The target is a bacterial toxin of the PemK/MazF family, part of a type II toxin-antitoxin system. The site is a largely hydrophobic patch of strands, bordered by loops, basic side chains and the N-terminus. The binder is a nanobody, numbered sequentially rather than by an antibody scheme. All structures and outcomes here come from computation, with nothing measured at the bench.

Target sequence: MIINPGDFWVADIPFTDGSASKKRPVLVLWLDGQDVIVAAVTSAAPRTPADVSLVDWRTGGLRVPSTVRLSRLDCLEQFLLLFRLGHVSPADAQRLKDVWAAHIKPRF

Starting nanobody: QVQLQESGGGLVQAGGSLRLSCAASGNIDSFFAMGWYRQAPGKEREFVAGIHEEFKYYADSVKGRFTISRDNAKNTVYLQMNSLKPEDTAVYYCAANDQGQGQQYWGQGTQVTVSS

At the start, the nanobody's CDR2 meets target V10, K23, R63, L82, F83 and L85. Its CDR3 reaches target M1, F79 and L82, while framework residues Y37 and F47 lie along the target strand from F83 to L85. Every replacement below is in the nanobody.

## Step 1: F55→W and Y57→F

With F55→W and Y57→F together in CDR2, predicted affinity falls sharply. F55 packs against target V10, K23 and F83, but tryptophan keeps only K23. Y57 reaches target V10, R63, F83 and L85, but phenylalanine keeps only V10. Both positions stay aromatic yet lose packing, and their shares of the damage can't be separated.

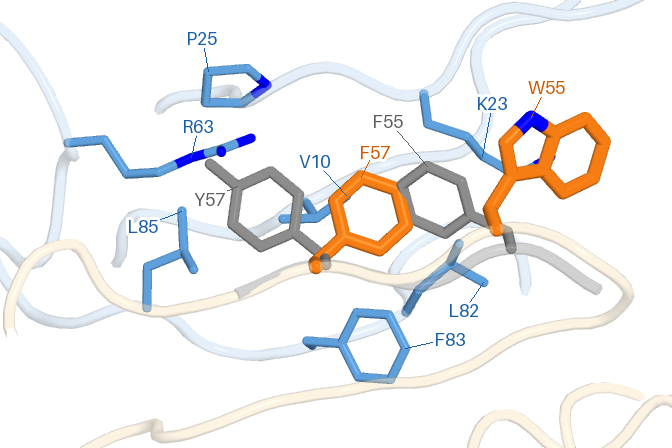
F55→W and Y57→F near target V10, K23, R63 and F83, with old side chains gray, new ones orange and target residues blue. In every panel, a dashed line is a polar contact in that particular model; some don't hold up in repeat predictions, and the text doesn't count them.

## Step 2: F55→Q

On its own, F55→Q is strongly disfavored by the calculation. Glutamine retains target K23 but gives up V10 and F83, and the nanobody's Y57 comes away from target R63 and L85. A polar amide is probably a poor substitute for a ring on this nonpolar surface.

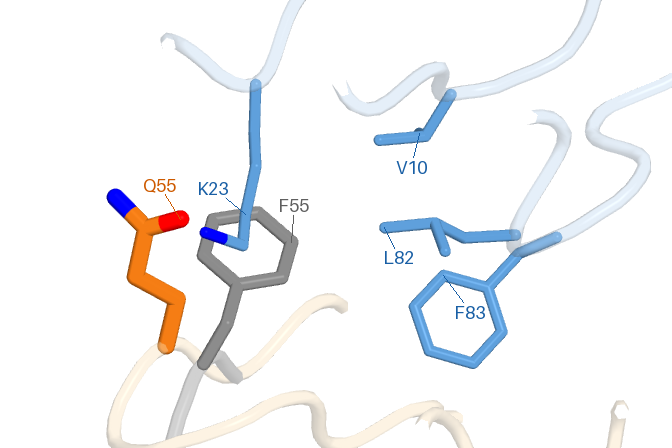
F55→Q with target V10, K23, L82 and F83.

## Step 3: G50→A and F55→Y

Pairing G50→A with F55→Y in CDR2 brings a large fall in predicted affinity. G50 only grazes target F83, while F55 covers V10, K23 and F83. The variant cannot be placed reliably on the target, so neither the added methyl nor the added hydroxyl can be singled out.

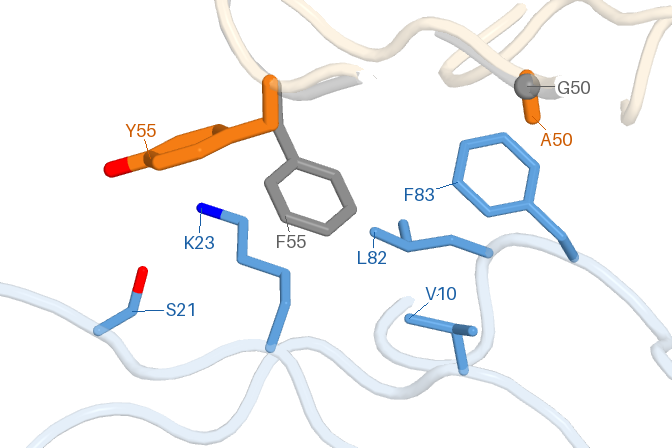
G50→A and F55→Y overlaid on the earlier pose, near target V10, K23 and F83.

## Step 4: H52→V

The calculation heavily disfavors H52→V. This CDR2 histidine rests on target L82, and with valine the binding mode becomes uncertain. Valine might seem a natural partner for leucine, but its short, branched side chain may not reproduce the reach or shape of the ring.

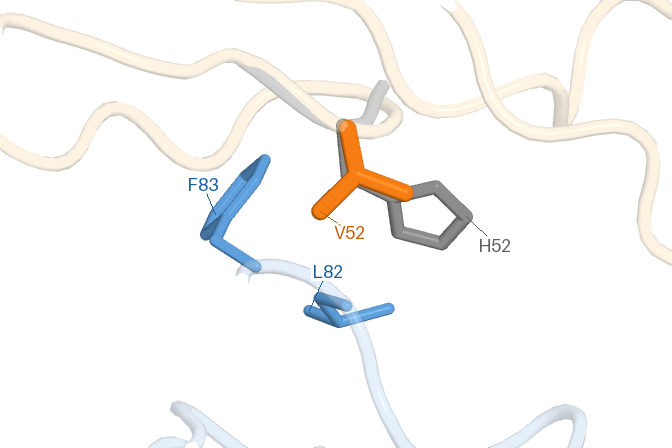
H52→V overlaid on the earlier pose, beside target L82 and F83.

## Step 5: Y57→W

Predicted affinity rises with Y57→W, which becomes the running best. Tryptophan keeps tyrosine's contacts with target V10, R63 and F83, and trades L85 for P25. The broader ring may cover this patch better in the present setting, though the exchange of contacts alone doesn't establish why.

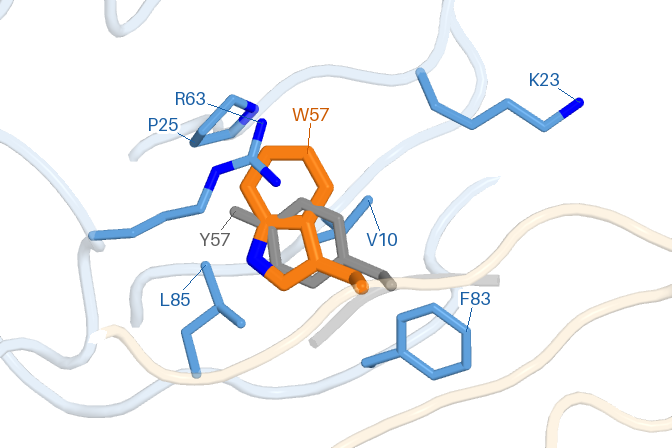
Y57→W among target V10, P25, R63, F83 and L85.

## Step 6: F55→Q

Made now alongside W57, F55→Q lowers predicted affinity steeply. Glutamine again keeps target K23 and loses V10 and F83. The nanobody's H52 and W57 gain packing on K23, and its E53 forms a salt bridge there, but its W57 leaves target P25 and R63, and its D60 also leaves R63. Extra contact with the lysine apparently doesn't cover those losses.

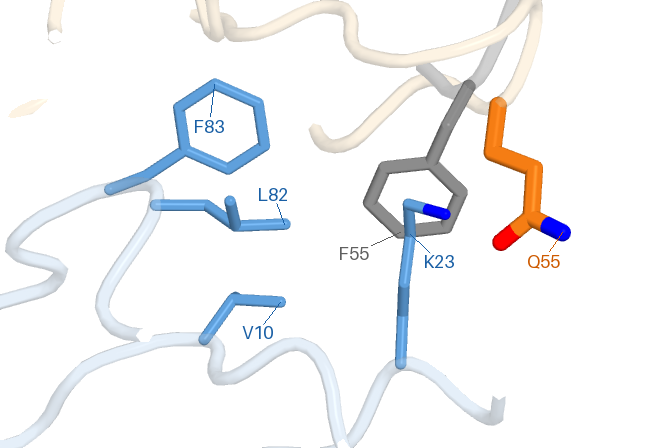
F55→Q with target V10, K23 and F83.

## Step 7: H52→R and F55→L

The combination of H52→R and F55→L is strongly disfavored by the calculation. It removes two rings, one against target L82 and F83 and the other against V10 and K23 as well as F83, and no dependable pose emerges. Arginine near target K23 could be repulsive, or leucine could fit poorly; this pair can't distinguish the two.

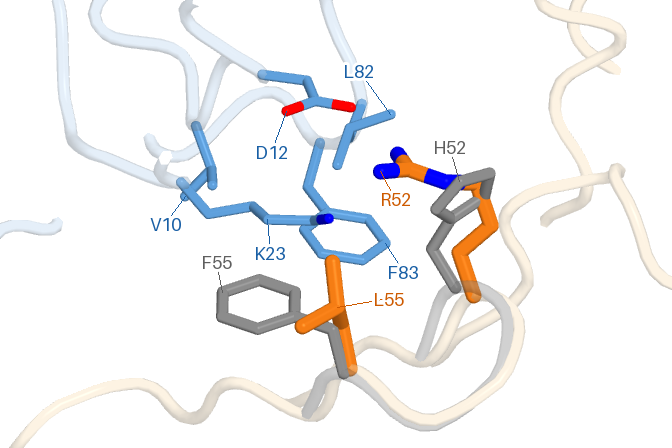
H52→R and F55→L overlaid on the earlier pose, near target V10, K23, L82 and F83.

## Step 8: Q103→E

Q103→E in CDR3 sends predicted affinity far down. Glutamine merely brushes target M1, whereas glutamate has no consistent contact and the nanobody shifts position. As the two are nearly the same shape, the negative charge is the likely cause, but the contacts don't show how it acts.

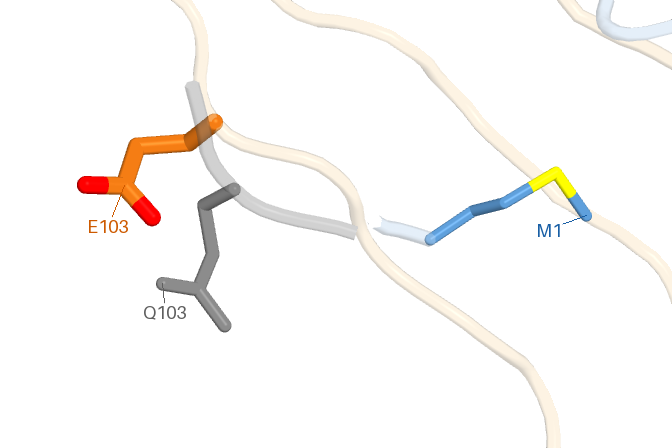
Q103→E near target M1.

## Step 9: N97→S

A steep fall in predicted affinity follows N97→S. This CDR3 asparagine lies against target M1 and hydrogen-bonds to the backbone of L82. With serine, the model finds no trustworthy placement, perhaps because the shorter side chain cannot serve both contacts.

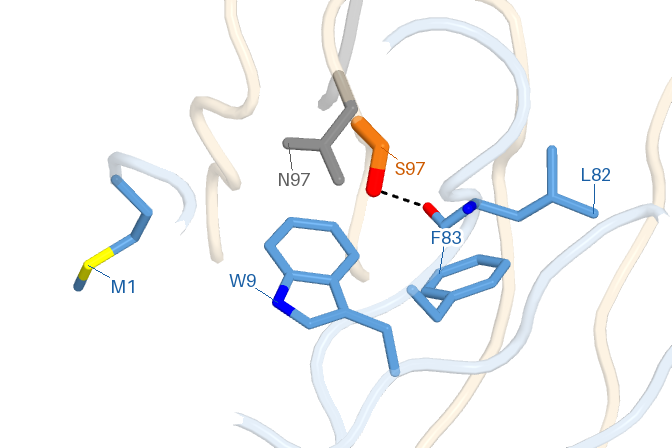
N97→S with target M1, W9, L82 and F83.

## Step 10: G50→S

The calculation disfavors G50→S by a wide margin. Glycine makes only slight contact with target F83, and the serine variant has no well-defined pose. A small polar group may be costly to bury beside that ring while offering little packing in return.

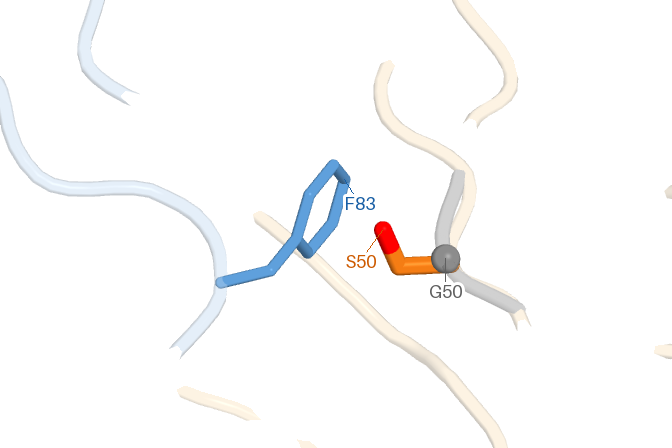
G50→S overlaid on the earlier pose, beside target F83.

## Step 11: G50→M

G50→M is favored by the calculation and is carried forward with W57. Methionine packs directly on target F83, which glycine hardly reaches. The nanobody's Y37 joins it there, while its F55 and W57 give up that contact. Its H52 and E53 engage target K23 through packing and a salt bridge, and its K63 is no longer close to the like charge of target R63. A long, flexible, nonpolar side chain seems to fill space that serine cannot.

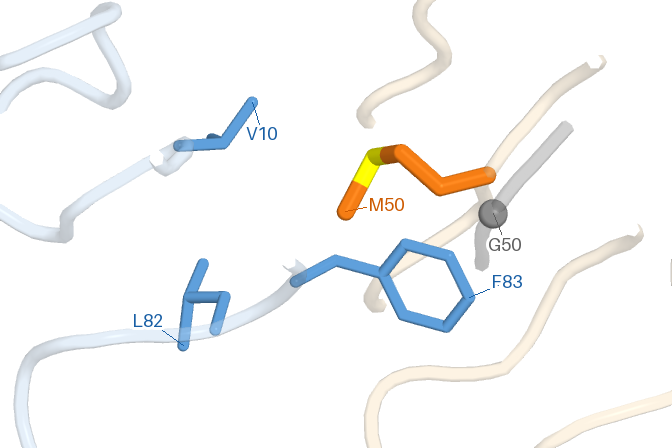
G50→M with target V10, L82 and F83.

## Step 12: F32→N and W57→Y

Predicted affinity drops a long way when F32→N accompanies W57→Y. F32, in CDR1, has no regular target contact. The nanobody's W57 by now packs on target V10, P25, L62, R63 and L85 and hydrogen-bonds to the G61 backbone. The variant's pose is unresolved, so either replacement could be responsible.

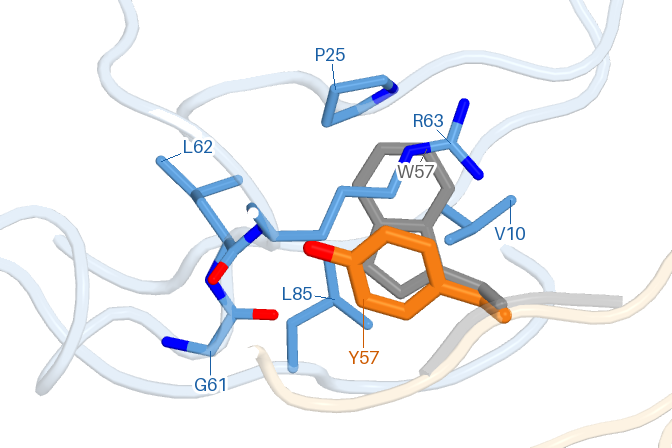
W57→Y overlaid on the earlier pose, among target V10, P25, G61, L62, R63 and L85.

## Step 13: F55→E and A59→T

Together, F55→E and A59→T are heavily disfavored by the calculation. Glutamate forms a salt bridge with target K23 but loses V10, and threonine drops alanine's faint contact with target G61. Nanobody Y37 gains target M1, and H52 and W57 add contacts with K23. However, the nanobody's W57 loses L85 and its G61 hydrogen bond, and D60 leaves target R63. The loss of V10 echoes earlier steps, though threonine may contribute too.

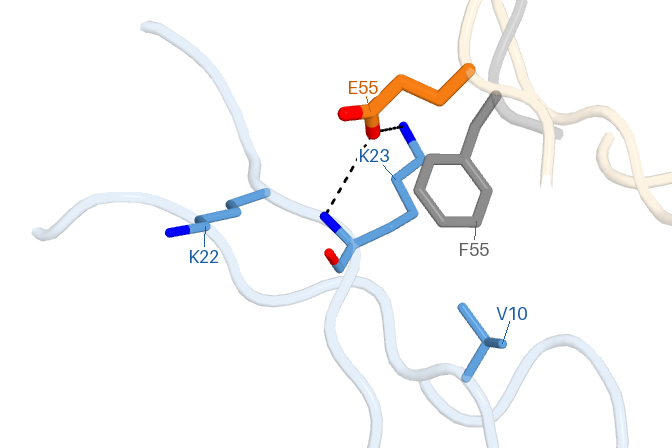
F55→E near target V10, K22 and K23.

## Step 14: W57→Y and Q103→K

With W57→Y and Q103→K, predicted affinity rises, and both join M50 in the running best. Tyrosine keeps all of tryptophan's packing, with the backbone hydrogen bond moving from target G61 to R63. Lysine, like glutamine, only skims target M1, so neither replacement can claim the gain alone. Tyrosine is evidently acceptable here, which casts suspicion on F32→N in step 12, possibly through an effect on loop shape.

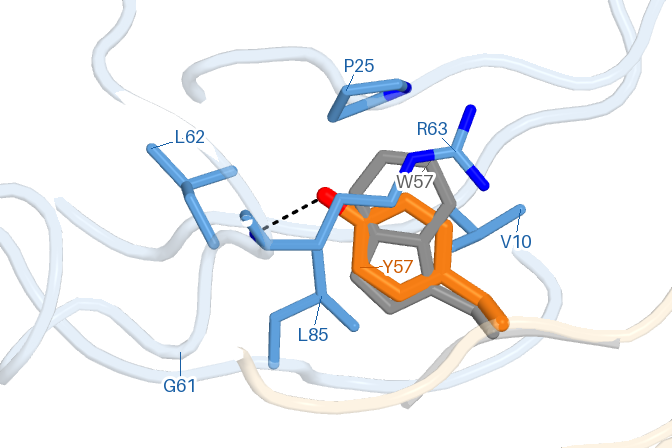
W57→Y among target V10, P25, G61, L62, R63 and L85.

## Step 15: G100→I

G100→I leaves predicted affinity essentially unchanged, so glycine stays. Isoleucine turns a glancing CDR3 contact with target F79 into real packing. The contacts don't explain why that earns nothing, but added hydrophobic contact is clearly not always rewarded.

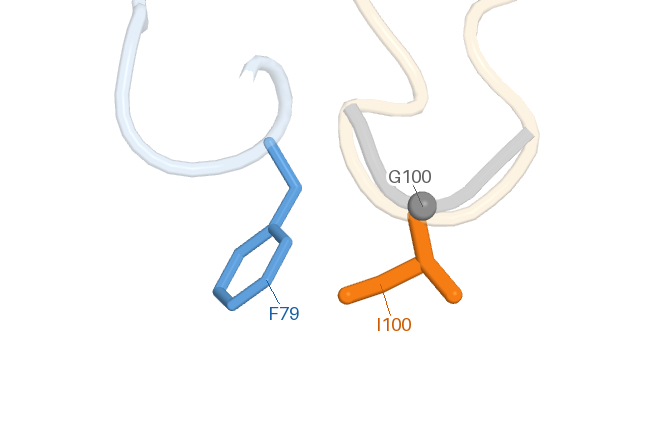
G100→I beside target F79.

## Step 16: F55→D

The single replacement F55→D causes a large fall in predicted affinity. Aspartate makes a salt bridge with target K23 but loses V10. The nanobody's Y57 also loses target P25, L62 and its hydrogen bond to the R63 backbone. As with glutamine, the disruption spreads, suggesting that F55 helps seat its aromatic neighbor.

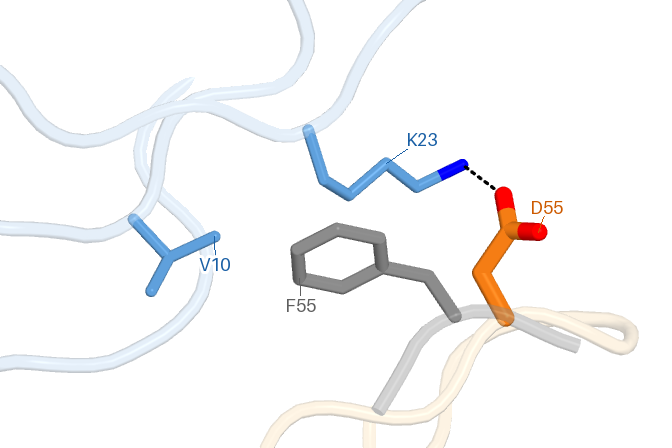
F55→D with target V10 and K23.

## Step 17: M50→G

Reverting with M50→G is strongly disfavored by the calculation. Methionine now packs on target V10 and F83, whereas glycine scarcely meets F83. Nanobody F55 and Y57 return to F83, and Q99 gains a hydrogen bond to the target F79 backbone, but Y37 and A95 lose F83 and Y57 loses P25. This isolates methionine's value and suggests that it organizes the surrounding packing.

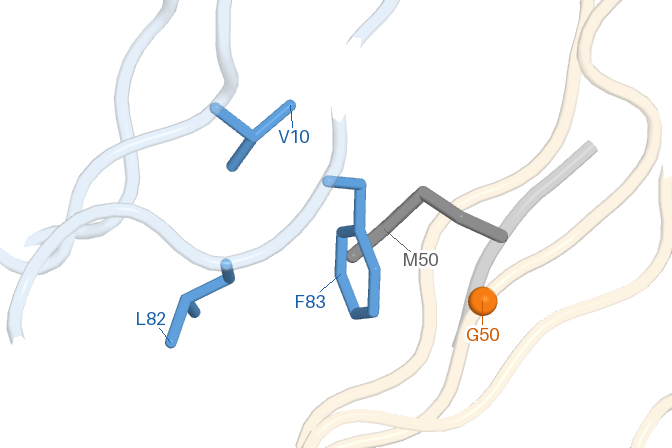
M50→G with target V10, L82 and F83.

## Step 18: Y58→F and G102→S

The calculation is about neutral on Y58→F with G102→S, and neither is kept. Either ring at CDR2 position 58 sits at the fringe of target R63. In CDR3, serine preserves glycine's hydrogen bond to target M1, as is reasonable for a bond between two backbones.

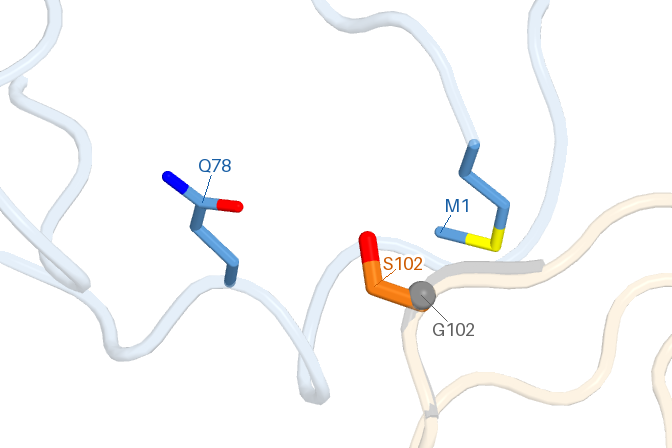
G102→S near target M1 and Q78.

## Step 19: N97→D

Predicted affinity falls greatly with N97→D. Asparagine's contacts with target M1 and the L82 backbone give way to an uncertain pose. Aspartate is similar in size but charged, and lacks the amide's hydrogen-bond donor. Taken with serine, this suggests the position needs both the reach and the chemistry of asparagine.

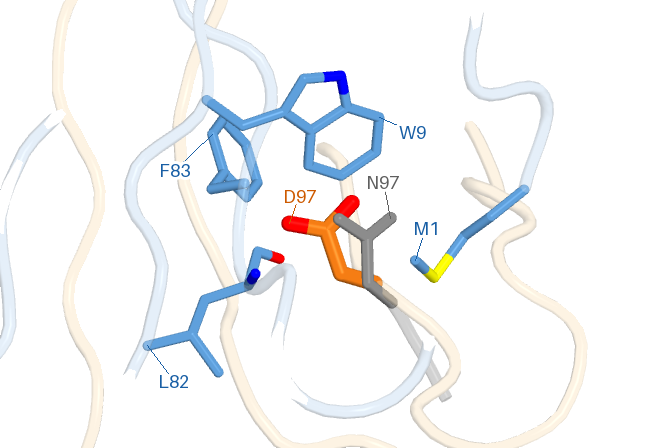
N97→D overlaid on the earlier pose, near target M1, W9, L82 and F83.

## The overall best design

The best design comes from step 14. It differs from the start only by G50→M and Q103→K, since position 57 has returned to tyrosine. Its predicted affinity is far higher than the starting nanobody's, and its interface is modelled with confidence.

Final nanobody: QVQLQESGGGLVQAGGSLRLSCAASGNIDSFFAMGWYRQAPGKEREFVAMIHEEFKYYADSVKGRFTISRDNAKNTVYLQMNSLKPEDTAVYYCAANDQGQGKQYWGQGTQVTVSS

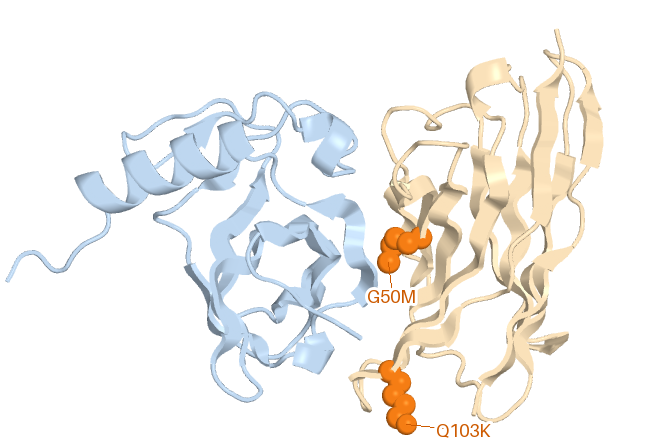
The final complex, with the target pale blue, the nanobody pale orange and side chains that differ from the start as orange spheres.

## What this target wants

The predictions favor a well-filled hydrophobic center around target V10 and F83. That means methionine at nanobody position 50, with Y37, F47 and A95 also against F83, and phenylalanine at 55 spanning V10 and K23. Position 57 suits tyrosine or tryptophan, able to cover target V10, P25, L62, R63 and L85 while hydrogen-bonding to the loop backbone.

Around that center, the calculation prefers histidine at nanobody position 52, against target K23 and L82, and asparagine at 97, linking M1 to the L82 backbone. Salt bridges from nanobody E53 to target K23 and from D60 to target R58 are present at the rim, though neither is tested directly. Lysine at 103 belongs to the best design, without its separate benefit being established. Positions 58, 100 and 102 tolerate the replacements tried, with no gain.

The predictions argue against glycine or serine at 50, valine at 52, serine or aspartate at 97, and glutamate at 103. Above all, they disfavor trading the ring at 55 for a polar or acidic side chain, even one that makes a salt bridge with target K23.